User: A tyrosine sits on a helix, one turn from a pair of arginines, at a site on a PAS fold-4 domain-containing protein from Alphaproteobacteria. The starting binder is an antibody Fv.

Target: MRAEFQKSLETCDEAVLILEPGPGLHIVDLSEVYAQATLIERSAVAGELIFDVFPDNPADPTADGVSNLYASLRRAAETGQADAMAVQRYDVRGPDGVFVEKFWSPINTPVFDEGGHLAYIVHRVQDVTGRMRPHSLSAERPAASLAG

Starting design: VH: DVQLQESGPSLVKPSQTLSLTCSVTGDTRDILEWSWIRKFPGNRLEYMGFVADSSFHNYNPSLKSRISITRDTSKNQYYLDLNSVTTEDTATYYCANSIGEYWGQGTLVTVSA VL: DIVLTQSPATLSVTPGNSVSLSCRASQSISDYLHWYQQKSHESPRLLIKYAKTLESGIPSRFSGSGSGTDFTLSINSVETEDFGMYFCQQSEDLSSTFGGGTKLEIK

How do they meet?

Advisor: Every structure and outcome here is computed, so statements about binding are predictions rather than measurements. Numbering runs sequentially along each chain, with binder residues marked heavy or light and the rest belonging to the target.

That tyrosine, Tyr70, lies against heavy Glu33, heavy Phe50, heavy Ala52, heavy Phe56 and light Leu94. The antibody also reaches Arg74, Arg75 and Glu78 along the helix, and loops around Gly24 and His117.

User: What does heavy E33R do?

Advisor: It gives a far poorer predicted binder. Heavy Glu33, in CDR-H1, hydrogen-bonds to Tyr70 and forms a salt bridge with Arg74. With arginine, the antibody cannot be placed reliably, plausibly because two positive charges would meet. The starting design remains the incumbent.

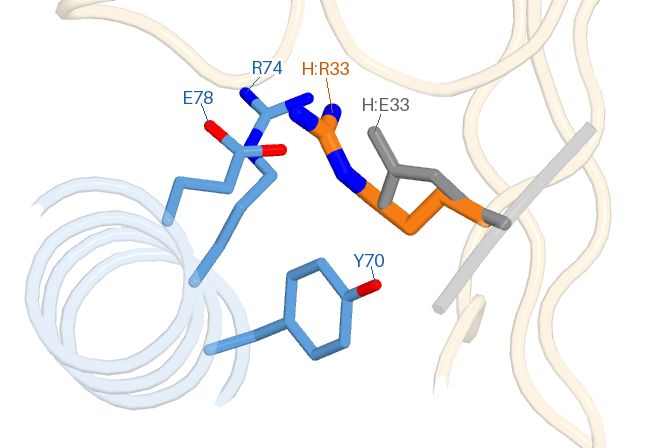
Heavy E33R is laid onto the earlier pose near Tyr70, Arg74 and Glu78, with the old side chain gray, the new one orange and target residues blue. The close-ups each come from a single predicted structure, whose polar contacts are dashed; the text follows the consensus of the predictions, so the two can differ.

User: And heavy D30N + heavy I99L?

Advisor: The modelled interface improves, and both swaps enter the incumbent. Heavy Asn30 in CDR-H1 still touches His117 and bonds to the Leu118 backbone, though the aspartate's hydrogen bond to His117 goes. Heavy Leu99 in CDR-H3 rests against Glu78, as isoleucine does. These contacts do not explain the gain, and neither swap can be credited alone.

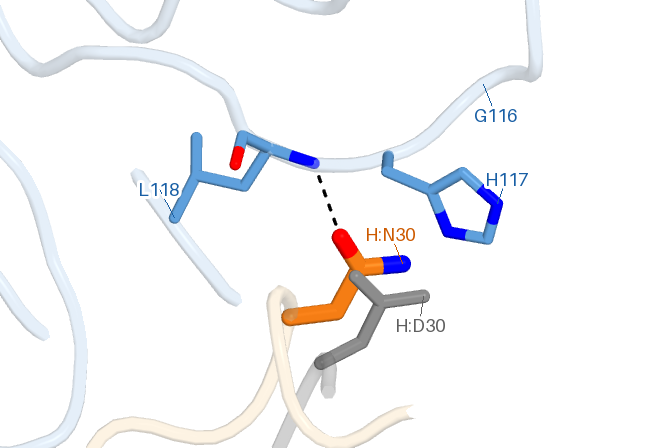
Heavy D30N appears beside Gly116, His117 and Leu118.

User: How does heavy D53T fare?

Advisor: It is predicted to be damaging, so the incumbent stays. Heavy Asp53 in CDR-H2 touches Gly24 and Leu49 and hydrogen-bonds to the Leu25 backbone. Threonine only grazes Pro21, Pro23 and Gly24. The lost bond may outweigh the new contacts heavy Ser54 makes with that loop.

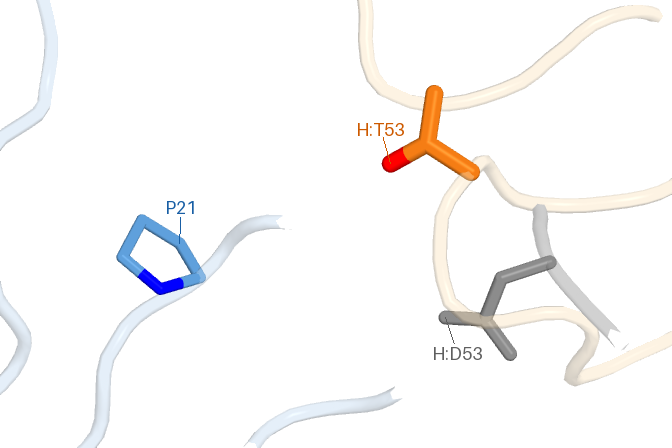
Heavy D53T is shown near Pro21, with the old binder laid onto the new pose.

User: What about heavy E33G + heavy S98G?

Advisor: The modelled interface deteriorates sharply, and no dependable pose emerges. Heavy Glu33 loses the side chain that holds Tyr70 and Arg74, whereas heavy Ser98 in CDR-H3 has only a glancing contact with Arg74 to lose. The missing acid is a plausible cause, but two glycines could also loosen the loops, and this step cannot separate the effects.

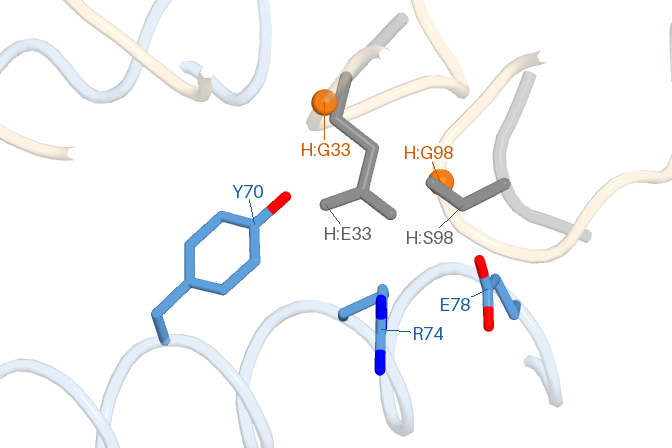
Heavy E33G + heavy S98G is drawn with Tyr70, Arg74 and Glu78.

User: What happens with heavy E33D?

Advisor: This is a better predicted binder and becomes the incumbent. Heavy Asp33 keeps the Tyr70 hydrogen bond and Arg74 salt bridge but, one carbon shorter, no longer sits close to Glu78. That suggests the same attraction with less repulsion. Elsewhere, light Tyr50 gains contact with Arg75, and heavy Asp53 loses its bond to Leu25.

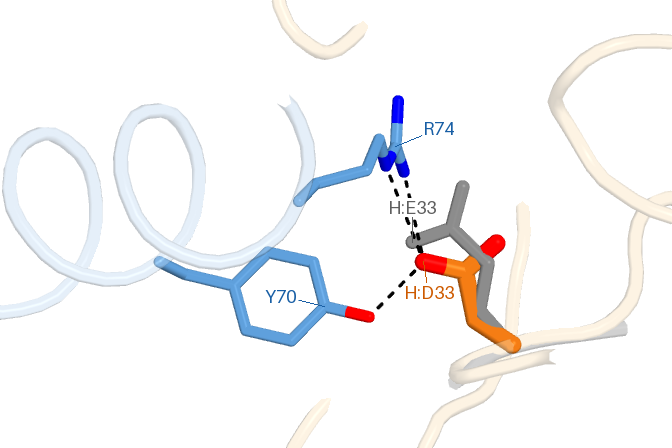
Heavy E33D appears with Tyr70 and Arg74.

User: And light Y50K?

Advisor: The swap is predicted to be severely damaging. Light Tyr50 in CDR-L2 lies against Arg75, Glu78 and Thr79 and hydrogen-bonds to Glu78. Lysine trades all that for a bond to the Ala82 backbone. A flexible chain apparently cannot cover the helix as the ring does.

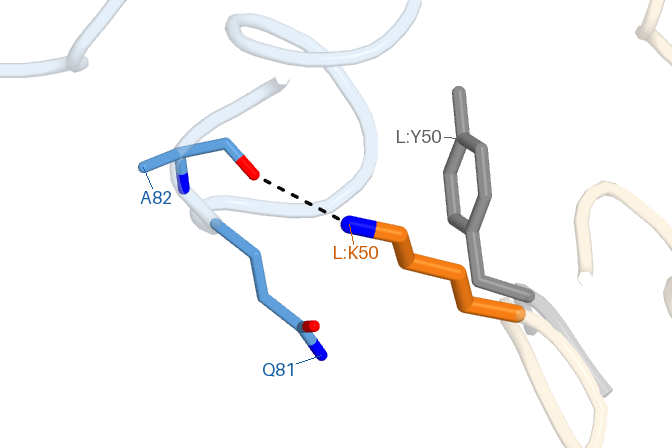
Light Y50K is shown near Gln81 and Ala82, with the old binder laid onto the new pose.

User: What does heavy F50Y do?

Advisor: It makes a much poorer predicted binder. Heavy Phe50 in CDR-H2 touches Tyr70. Tyrosine keeps that contact and reaches Arg74, while light Tyr32 loses its hydrogen bond to Arg75. The added hydroxyl may crowd the interface, though the contacts hardly account for so large a drop.

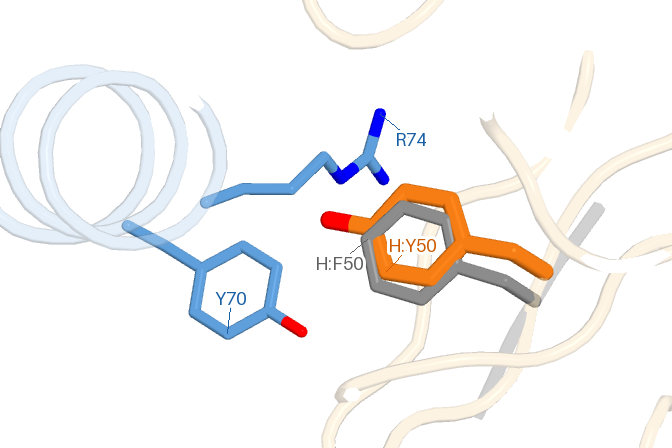
Heavy F50Y sits beside Tyr70 and Arg74.

User: How about heavy S55R?

Advisor: It is predicted to be tolerated, with no gain, and the incumbent stands. Serine and arginine alike only brush Leu49 and Asp52 from this CDR-H2 position, and the added charge forms no salt bridge.

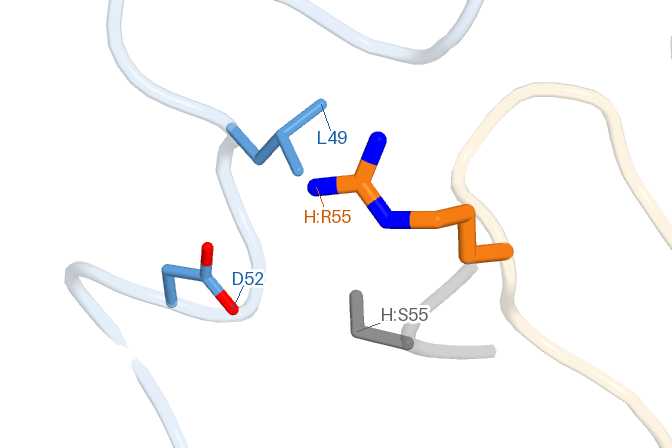
Heavy S55R is drawn near Leu49 and Asp52.

User: What comes of heavy R29L + heavy L99P?

Advisor: The modelled interface deteriorates. In CDR-H1, heavy Leu29 touches His117 but cannot supply arginine's hydrogen bond. Heavy Pro99 contacts Arg74 where leucine meets Glu78. Other contacts rearrange: the heavy Ser98 backbone gains a bond to Arg74, while light Tyr32 loses its bond to Arg75. Either swap could be responsible.

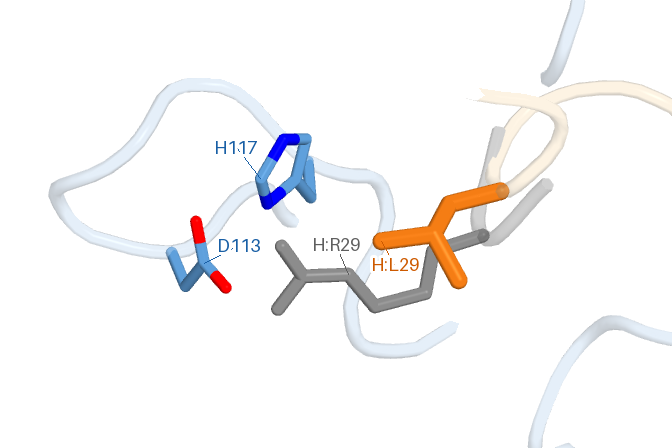
Heavy R29L appears with Asp113 and His117.

User: And heavy D53T on the present incumbent?

Advisor: Predicted binding is essentially unchanged, and the swap is not kept. Both side chains touch Gly24. Heavy Asp53 already lacks its Leu25 bond here, which may be why a swap that is costly in the earlier setting is now neutral.

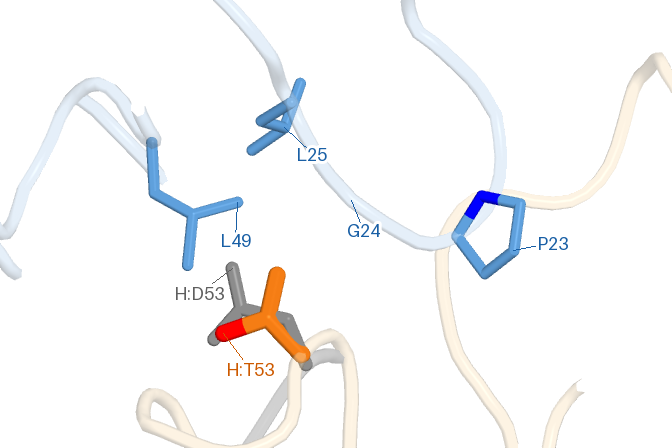
Heavy D53T is shown with Pro23, Gly24, Leu25 and Leu49.

User: What about heavy D33E + heavy S98Q?

Advisor: Together they give a far poorer predicted binder. Heavy Glu33 retains the bonds to Tyr70 and Arg74, and heavy Gln98 touches Arg74 as serine does, so the contacts leave the loss unexplained. Two longer side chains may crowd that arginine.

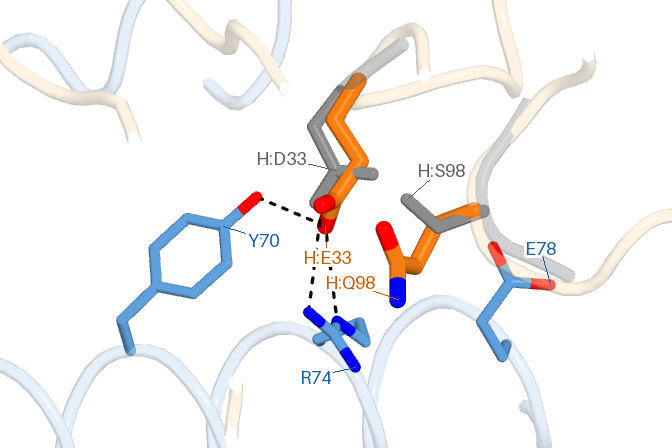
Heavy D33E + heavy S98Q is drawn beside Tyr70, Arg74 and Glu78.

User: How does heavy L32S turn out?

Advisor: The modelled interface deteriorates greatly. Heavy Leu32 in CDR-H1 nestles among Pro21, Arg74 and Ala77, whereas serine merely skims Pro23 and Tyr70. The antibody shifts, and heavy Asp27 and heavy Arg29 lose their hydrogen bonds to His117. Leucine's nonpolar bulk seems to seat the whole loop.

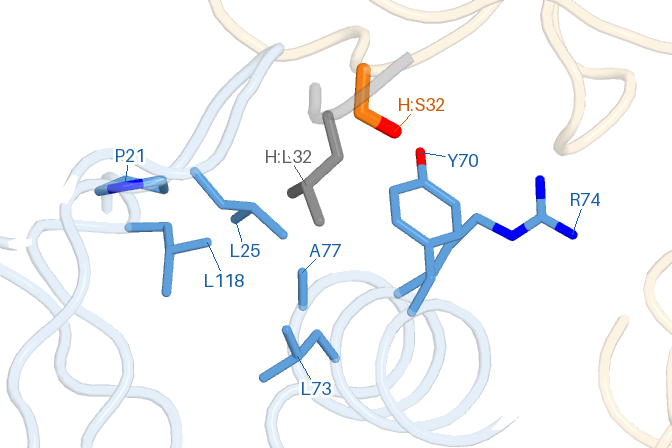
Heavy L32S appears among target residues including Pro21, Tyr70, Arg74 and Ala77.

User: What happens with light Y50R?

Advisor: It is predicted to be highly damaging. Arginine keeps contact with Thr79 and bonds to Gln81, but gives up tyrosine's hold on Arg75 and Glu78. Heavy Asp33 also ends up near the like charge of Glu78, and a new bond from light Tyr32 to Asp83 does not compensate. Neither lysine nor arginine pairs with Glu78 from here, suggesting that shape matters more than charge.

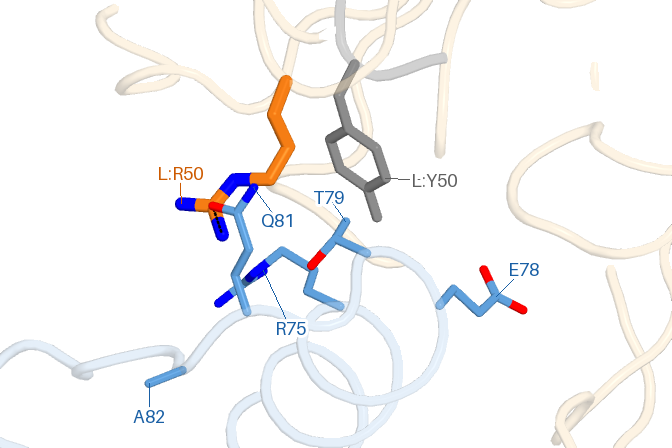
Light Y50R is shown with Arg75, Glu78, Thr79, Gln81 and Ala82.

User: And heavy S98E?

Advisor: The result is a poorer predicted binder. Glutamate keeps serine's contact with Arg74 but also presses against Glu78 without gaining a salt bridge. Repulsion between the acids is the likely cost.

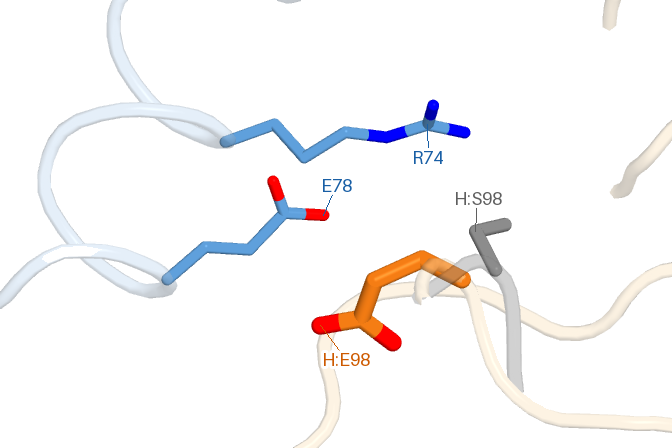
Heavy S98E sits near Arg74 and Glu78.

User: What does heavy D53I + light Y32L do?

Advisor: This step is predicted to be damaging. Heavy Ile53 touches Pro23 in place of Gly24. In CDR-L1, light Leu32 still meets Arg75 but loses tyrosine's hydrogen bond to it. That bond may matter, though the light swap is not tested alone.

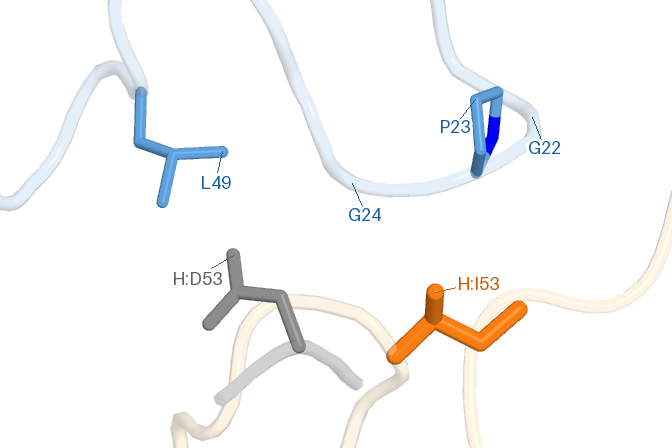
Heavy D53I is drawn with Gly22, Pro23, Gly24 and Leu49.

User: How about heavy L99V?

Advisor: The modelled interface deteriorates. Valine still touches Glu78 and adds a backbone hydrogen bond to it, but light Tyr50 no longer rests against that residue. The shorter, branched side chain may alter how Glu78 fits between the two chains.

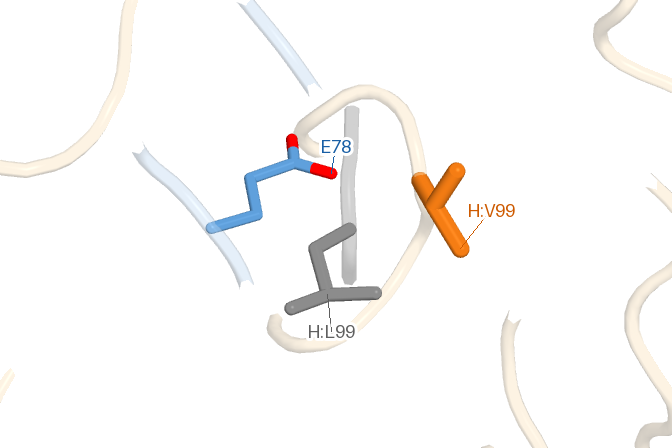
Heavy L99V appears beside Glu78.

User: And heavy R29K + heavy L99R?

Advisor: The pair is predicted to be tolerated, leaving the incumbent in place. Heavy Lys29 stays against His117 and exchanges the hydrogen bond there for a salt bridge with Asp113. Heavy Arg99 touches Glu78 as leucine does, without a salt bridge, and light Tyr50 loses contact with Arg75. Gains and losses may cancel.

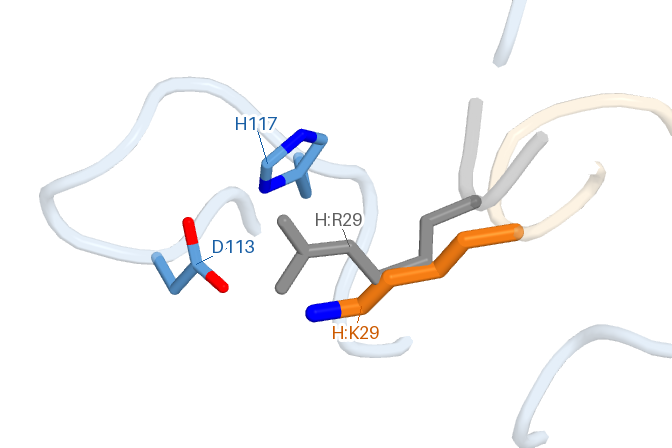
Heavy R29K is shown with Asp113 and His117.

User: Which design comes out best?

Advisor: The one carrying heavy D30N + heavy E33D + heavy I99L, a far better predicted binder than the start, with a confidently modelled interface.

Final design: VH: DVQLQESGPSLVKPSQTLSLTCSVTGDTRNILDWSWIRKFPGNRLEYMGFVADSSFHNYNPSLKSRISITRDTSKNQYYLDLNSVTTEDTATYYCANSLGEYWGQGTLVTVSA VL: DIVLTQSPATLSVTPGNSVSLSCRASQSISDYLHWYQQKSHESPRLLIKYAKTLESGIPSRFSGSGSGTDFTLSINSVETEDFGMYFCQQSEDLSSTFGGGTKLEIK

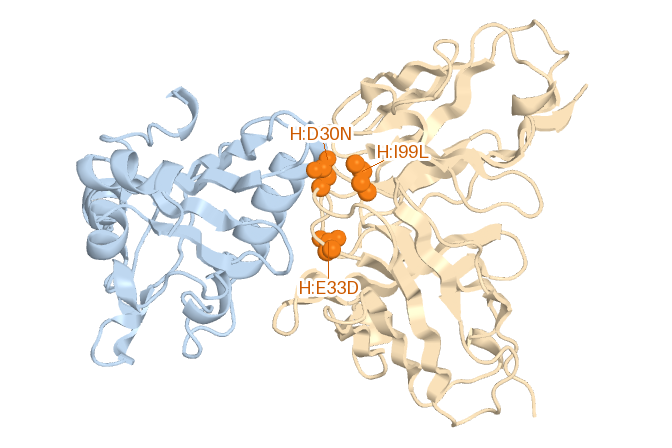
The whole final complex shows the target in pale blue and the binder in pale orange, with side chains that differ from the start as orange spheres.

User: What does this target want from a binder?

Advisor: The predictions favor a short acid, heavy Asp33, that engages Tyr70 and Arg74 while staying clear of Glu78. They favor nonpolar bulk at heavy Leu32, a ring without a hydroxyl at heavy Phe50, and light Tyr50 spread across Arg75, Glu78 and Thr79. Heavy Phe56 and light Leu94 also flank Tyr70, though no swap tests them.

Around that core, the best model has a small heavy Ser98, heavy Leu99 against Glu78, light Tyr32 bonded to Arg75, and polar CDR-H1 side chains at His117 and Leu118. Heavy position 55 looks more permissive.

The predictions argue against removing or reversing the charge facing Arg74, adding an acid beside Glu78, shrinking heavy Leu32 or heavy Leu99, and replacing light Tyr50 with a long positive side chain merely because an acid lies nearby.